# Fitting a minibinder to the strand and helix of an acetyltransferase

A protein surface that mixes exposed backbone, hydrophobic side chains and charges poses an awkward chemical problem: a partner must cover the oily groups without stranding the polar ones away from water. The site on this GNAT family N-acetyltransferase from Cyanophyceae was such a surface, with a strand of alternating isoleucines and arginines lying near a helix. All structures and binding effects described here were computed, and none was measured.

Target sequence: MEETIRIRAINRQDWDRVLKGFEAQNMQQVLEVVRSDGQKAGTICESQDGKCYVNGHPETDYASLQAAATALMKGEAES

Starting 88-residue minibinder: MSKYVYEIRMTLDSEDKAYKVMLMVLKEFPDDGLWITLTKDGGYYVLILEFEDDDDEILEELKEFAEEVVELFGLDGPEIYLEYEKEQ

Predicted structure:
């Protein structure tokens, strides 16, 4: 089964408005993830120590962008 | 002034490499309106970097960075396409 994913970086000036459960100063990247049909899948955050999170869910860390994006695309977490 | 929409494509043989490259590119160009599409094509993964540029500054910087990435990971590419001119 083919799955297409689209990702962009969210501008740093918007991080305080976008982040839920995270402090902007602790993040090095905030990414918007969109499905091929244009529906938003969610937001992924990368902390300064390199761990990734689904926005709004600080209780679950992922070791990589791939792991976080996979969880998001499966609908296992939302934000 | 007109803006142009470009694509830079890179082909990879592993999903792990594709995500690493995506993260590297987005960290280097976080404020440039860059979208990255990852799609699977048979046994290969294609990264498509899509962006608008009105004076070729983003194109030249991103092309140069993409060439470095291709060499680092031993990939095929980059391939650069002008998709269309945008009216403003």
């Amino acid at each position: 089964m083919e799955e297409t994913i689209r990702i962009r970086a969210i501008n740093r000036q918007d991080w305080d408005r976008v982040l839920k459960g995270f402090e902007a100063q602790n993040m090095q990247q905030v990414l918007e993830v969109v499905r091929s049909d244009g529906q938003k899948a969610g937001t992924i955050c990368e902390s300064q120590d390199g761990k990734c999170y689904v926005n709004g869910h600080p209780e679950t860390d992922y070791a990589s962008l791939q792991a976080a994006a996979t969880a998001l695309m499966k609908g296992e977490a939302e934000s | 002034m007109s803006k142009y929409v470009y694509e830079i494509r890179m082909t990879l043989d592993s999903e792990d490499k594709a995500y690493k490259v995506m993260l590297m590119v987005l960290k280097e160009f976080p404020d440039d309106g860059l979208w990255i599409t990852l799609t699977k094509d048979g046994g290969y993964y294609v990264l498509i970097l899509e962006f608008e540029d009105d004076d070729d500054e983003i194109l030249e910087e991103l092309k140069e960075f993409a060439e470095e990435v291709v060499e680092l990971f031993g990939l095929d590419g980059p391939e650069i396409y002008l998709e269309y001119e945008k009216e403003q």

The binder's strand 2 paired with the target strand, Ile36 and Leu38 making backbone hydrogen bonds to target Ile7 and Ile5, respectively. Binder Trp35 lay across target Arg6, Ile7, Arg8 and Val34. Binder Thr37 and Glu50 engaged target Arg6, while binder Thr39 hydrogen-bonded to target Thr4.

On the binder's helix 1, Glu15, Tyr19 and Leu23 met the target helix around Leu65 and Gln66. Binder Met22 and Leu26 rested against target Ile7, and binder Lys27 formed a salt bridge with target Glu46.

Each round made substitutions in the baseline, meaning the best binder so far, and was judged against it.

## Helix 1 and the strand beside it

In round 1, Tyr19Leu with Trp35Phe was predicted to be severely damaging. Binder Leu19 kept target Gln66 but lost the tyrosine's contacts with Leu65 and Ala69, and binder Phe35 no longer reached target Val34. Both replacements were smaller, so reduced surface coverage was a plausible cause, though neither could be blamed alone.

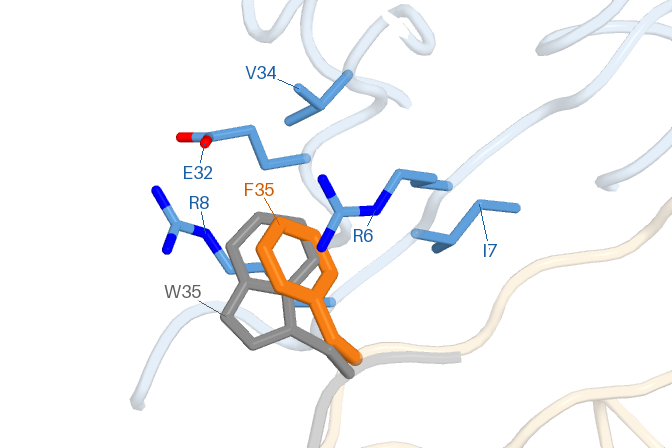
Binder Trp35Phe is shown near target Arg6, Ile7, Arg8 and Val34, with the old side chain gray, the new one orange and target residues blue. Here and below, any dashes link polar atoms that lie close in one sampled model; the text follows the consensus of the predictions, so the two can differ.

Round 2 paired Tyr19Ser with Trp35Tyr, and the prediction was again severely damaging. Binder Ser19 only grazed the target helix, while Tyr35 retained target Arg6 and Arg8 without Ile7 or Val34. Binder Thr37, Leu38 and Thr39 also lost their packing, suggesting a disturbance that spread along the strand.

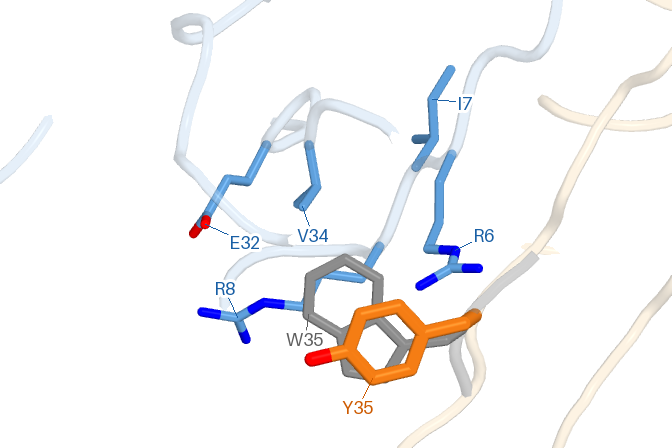
Binder Trp35Tyr is shown with target Arg6, Ile7, Arg8 and Val34.

Tyr19Pro and Lys27Ile, in round 3, were predicted to be highly damaging. Binder Pro19 packed only against target Ser64, and Ile27 could not form the salt bridge to target Glu46. Binder Leu26 also lost much of its contact. Proline lacks the backbone hydrogen that helices use for bonding, so it may have distorted helix 1.

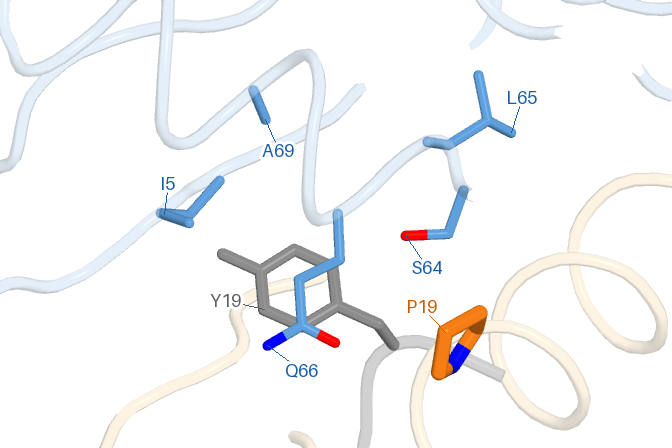
Binder Tyr19Pro appears beside target Ser64, Leu65, Gln66 and Ala69.

Round 4 introduced Leu26Lys and Thr37Asp, with a strongly damaging predicted effect. The binder could not be placed reliably, leaving its new contacts unknown. Leu26 had lain against target Ile7, Arg8 and Leu31, where a positive lysine might be unwelcome, but the change to Thr37, a partner of target Arg6, could also have contributed.

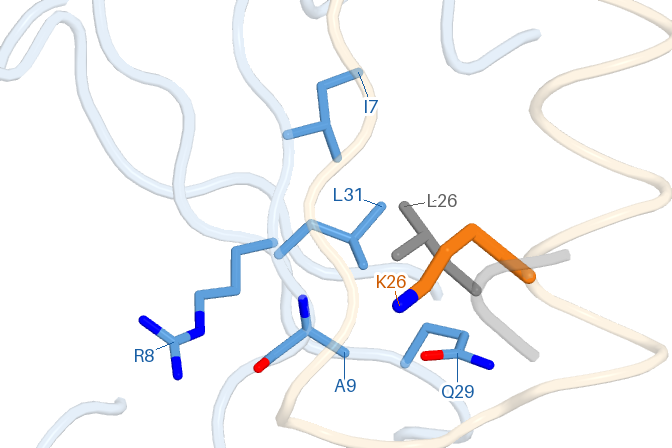
Binder Leu26Lys is drawn with target Ile7, Arg8, Gln29 and Leu31.

## The paired strands and their surroundings

In round 5, Thr37Glu, Leu38Phe and Lys40His were predicted to be tolerated, with no clear gain, so the baseline stayed. Binder Glu37 replaced threonine's hydrogen bond to target Arg6 with a salt bridge. Phe38 preserved the backbone bond and packing with target Ile5, and His40 added a backbone bond to target Glu3. Additional contacts did not automatically make a better design.

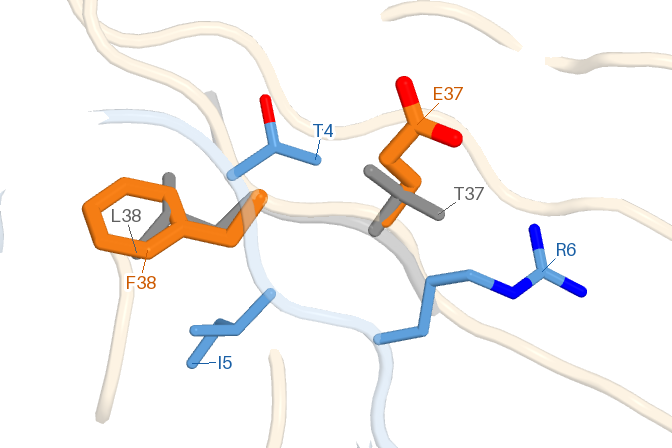
Binder Thr37Glu and Leu38Phe are shown opposite target Thr4, Ile5 and Arg6.

The round 6 combination of Ile36Ser, Leu38Phe and Glu50Ala was predicted to be damaging. Backbone pairing survived, but binder Ala50 lost the salt bridge to target Arg6, and some helix 1 contacts disappeared. Since Phe38 had appeared in a tolerated variant, suspicion fell more on the missing charge or on serine, which favors strands less than isoleucine does.

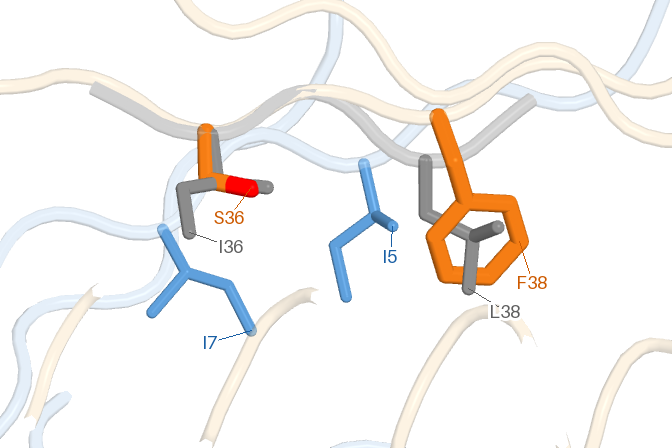
Binder Leu38Phe and Ile36Ser appear with target Ile5 and Ile7.

A damaging prediction also followed Tyr19Phe with Leu26His in round 7. Binder Phe19 kept the tyrosine's partners and added target Ile5, while His26 kept the leucine's and gained target Ala9 and a hydrogen bond to the Ile7 backbone. Binder Glu15 stopped packing against target Gln66, but the contacts offered little explanation. The cost of removing water from histidine was one possibility.

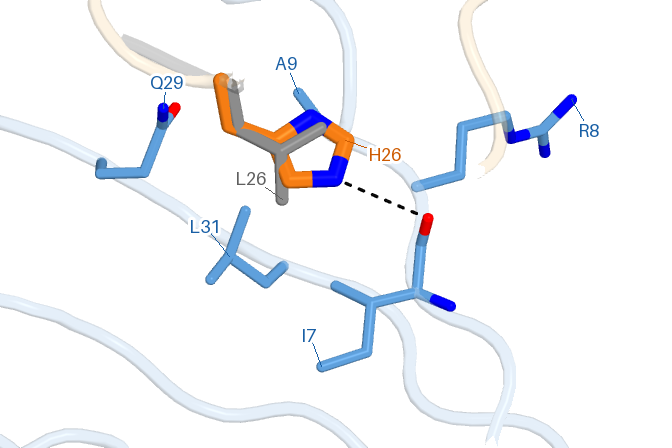
Binder Leu26His is shown among target Ile7, Arg8, Ala9, Gln29 and Leu31.

Round 8, Asp31Val with Leu38Arg, was predicted to be severely damaging. No dependable bound arrangement emerged. Binder Asp31 had occupied a loop at the fringe of target Asn11 and Arg12, whereas Leu38 had lain against target Ile5. Placing a charge beside that isoleucine may have been costly, although an altered loop could not be excluded.

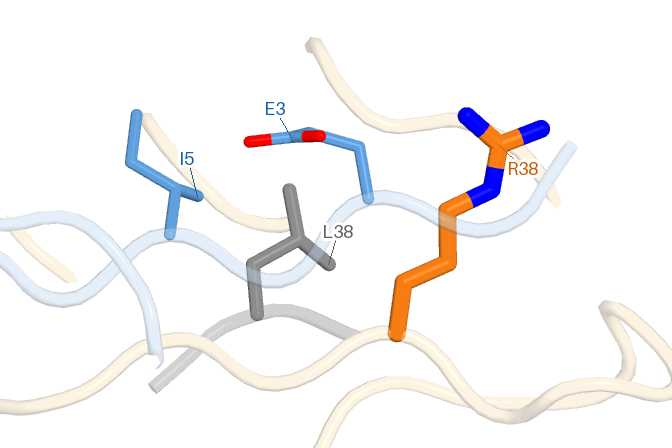
Binder Leu38Arg is laid onto the earlier design's pose beside target Glu3 and Ile5.

For round 9, Trp35Tyr and Leu38Phe were computed to be damaging. Binder Phe38 maintained the contacts with target Ile5. Tyr35 gained a hydrogen bond to target Arg8 but gave up Ile7 and Val34, suggesting that a new polar contact could not replace the broad surface of tryptophan's fused rings.

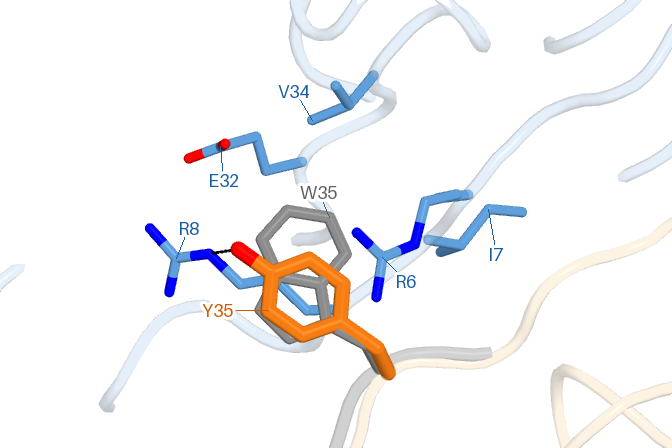
Binder Trp35Tyr is drawn against target Arg6, Ile7, Arg8 and Val34.

## The helix face and the arginine patch

Leu23Val and Lys27Glu were predicted to be tolerated in round 10, about matching the baseline without replacing it. Binder Val23 still touched target Leu65, now joined by binder Met22, although Leu26 lost packing against target Ile7 and Arg8. The charge reversal removed the salt bridge to target Glu46, which therefore appeared dispensable in this setting.

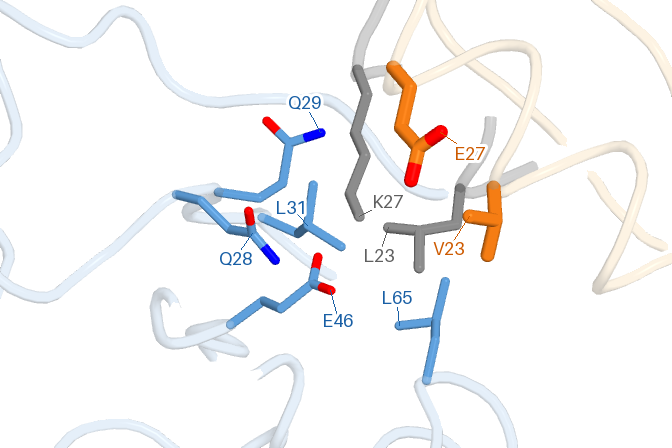
Binder Leu23Val and Lys27Glu are shown with target Gln29, Leu31, Glu46 and Leu65.

Round 11 brought Tyr19His and Lys40Leu, a pair predicted to be highly damaging. Binder His19 touched target Ser64 and hydrogen-bonded to the Leu65 backbone, but left Gln66 and Ala69. The salt bridge from binder Lys27 also vanished. Binder position 40 made little contact before or after, so the histidine seemed the likelier cause.

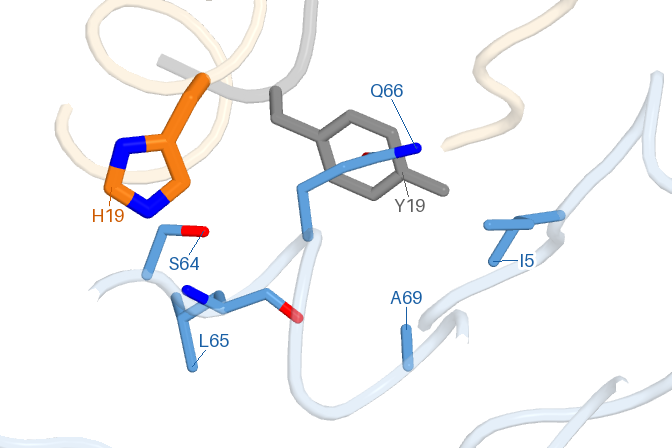
Binder Tyr19His appears near target Ser64, Leu65, Gln66 and Ala69.

In round 12, Tyr19Asp with Pro30Val was predicted to be tolerated, leaving the baseline in place. Binder Asp19 hydrogen-bonded to target Ser64 and Gln66, including the latter's backbone, and Val30 packed against target Ala9, which proline had only brushed. Binder Met22 shifted from target Ile7 to Leu65 and Gln66, and binder Lys27 lost its salt bridge. Aspartate often suits the exposed backbone amides at the start of a helix, so these bonds may have offset the missing ring, perhaps with help from the valine.

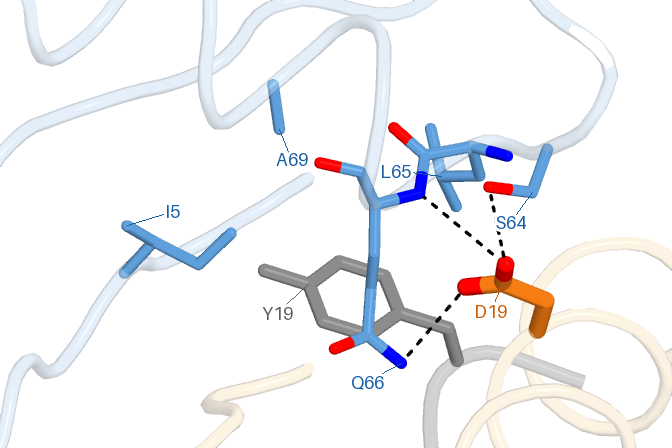
Binder Tyr19Asp is drawn beside target Ser64, Leu65, Gln66 and Ala69.

The predicted effect of Trp35Asn, Ile36Lys and Glu50Trp in round 13 was severely damaging. The modelled complex was too uncertain for contacts to be read. The substitutions removed both the ring that had covered target Arg6 and Arg8 and the acid that had paired with Arg6, while adding a positive charge nearby. Any of these could have mattered.

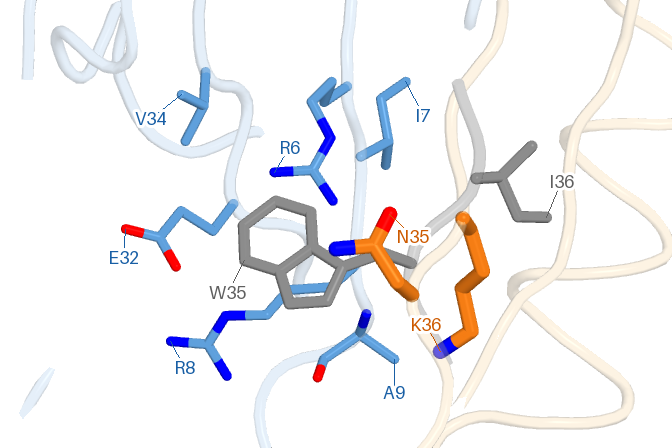
Binder Trp35Asn and Ile36Lys are laid onto the earlier design's pose near target Arg6, Ile7, Arg8 and Val34.

## From the strand threonines across to helix 1

Round 14 combined Asp16Gln with Thr37Glu, which was predicted to be tolerated but offered no clear gain and was not kept. Binder position 16 remained marginal to target Gln66, and neighboring Glu15 lost its packing there. Binder Glu37 again packed against target Thr4 and Arg6 and formed a salt bridge with the arginine, apparently a fair exchange for threonine's hydrogen bond.

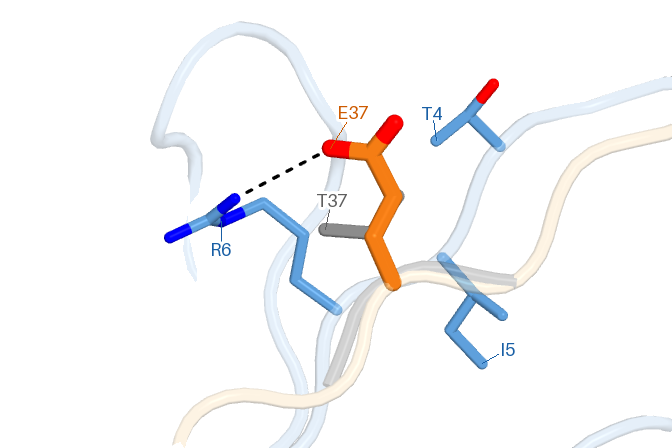
Binder Thr37Glu is shown facing target Thr4, Ile5 and Arg6.

Together, Tyr19Phe, Leu26Glu and Lys27Tyr were predicted to be damaging in round 15. Binder Phe19 preserved the tyrosine's packing, but Tyr27 lost the salt bridge to target Glu46. Binder Glu26 gave up target Ile7 and hydrogen-bonded to the Ala9 backbone. As with lysine and histidine, a polar group may have suited this partly hydrophobic spot less well than leucine.

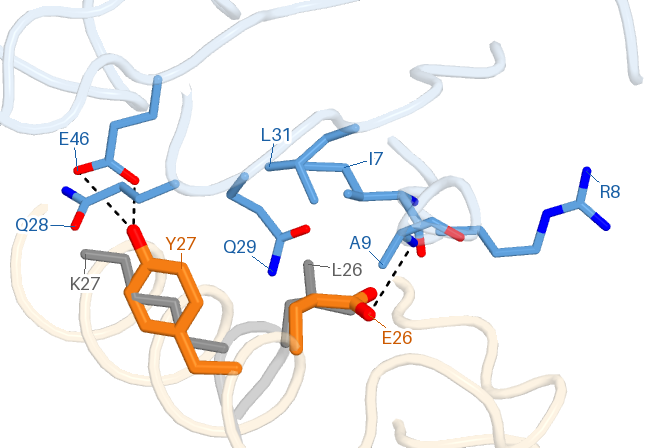
Binder Leu26Glu and Lys27Tyr appear with target Ile7, Ala9, Gln29, Leu31 and Glu46.

In round 16, Asp16Ala and Thr39Ser were predicted to be advantageous, and the variant became the baseline. The contacts did not explain the gain. Binder Ala16 still scarcely reached target Gln66, Glu15 lost its packing there, and Ser39 lost threonine's hydrogen bond and packing with target Thr4. Alanine favors helices more than aspartate does, so a steadier helix 1 was one possible reason.

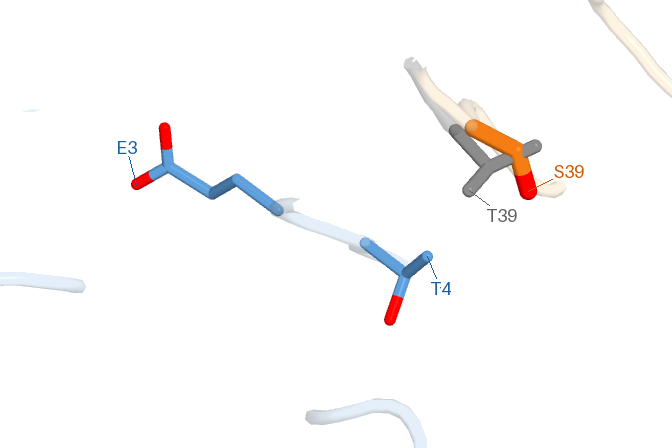
Binder Thr39Ser is drawn next to target Glu3 and Thr4.

Round 17 applied Leu23Phe, Lys27Arg and Ser39Thr to that baseline; the set was predicted to be advantageous and was carried forward. Where binder Leu23 had packed only against target Leu65, Phe23 also reached Ile7, Leu31, Ile44 and Gln66. Binder Arg27 kept the salt bridge to target Glu46 but dropped the contacts that lysine had made with target Gln28 in this baseline. Restored Thr39 regained target Thr4, while binder Tyr19 lost target Leu65 and Ala69. The phenyl ring plausibly filled hydrophobic space between the target's strands and helix, though its contribution was not isolated.

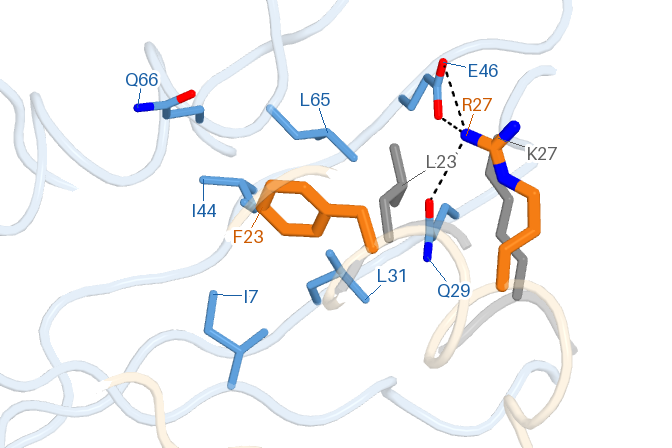
Binder Leu23Phe and Lys27Arg are shown with target Ile7, Leu31, Ile44, Glu46, Leu65 and Gln66.

## The whole interface

The round 17 design was the best overall. It differed from the start by Asp16Ala, Leu23Phe and Lys27Arg, a combination predicted to be strongly advantageous, and its interface was modelled with confidence.

Final sequence: MSKYVYEIRMTLDSEAKAYKVMFMVLREFPDDGLWITLTKDGGYYVLILEFEDDDDEILEELKEFAEEVVELFGLDGPEIYLEYEKEQ

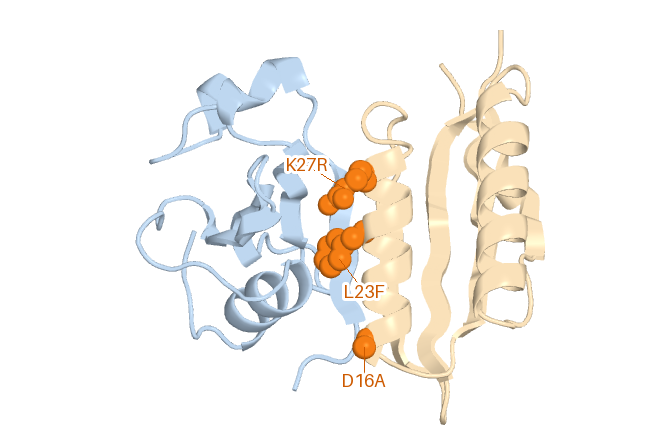
The final complex is shown with the target pale blue, the binder pale orange and side chains that differ from the start as orange spheres.

The predictions favored a binder whose positions 36, 38 and 40 paired through the backbone with target Ile7, Ile5 and Glu3. Around that pairing, they favored tryptophan at binder position 35, isoleucine at 36, leucine or phenylalanine at 38, and partners for target Arg6: threonine or glutamate at 37 and glutamate at 50. On binder helix 1, the preferred combination placed Met22, Phe23 and Leu26 against the target's hydrophobic patch, with alanine at 16. Tyrosine suited binder position 19, although a hydrogen-bonding aspartate was tolerated in one pairing, and a positive charge at 27 complemented target Glu46 without appearing essential.

The predictions disfavored binders with a smaller residue at 35, a polar one at 26 or 36, arginine at 38, no acid at 50, or leucine, serine, proline or histidine at 19. Because every round changed more than one position, each of these preferences remained an inference from combinations.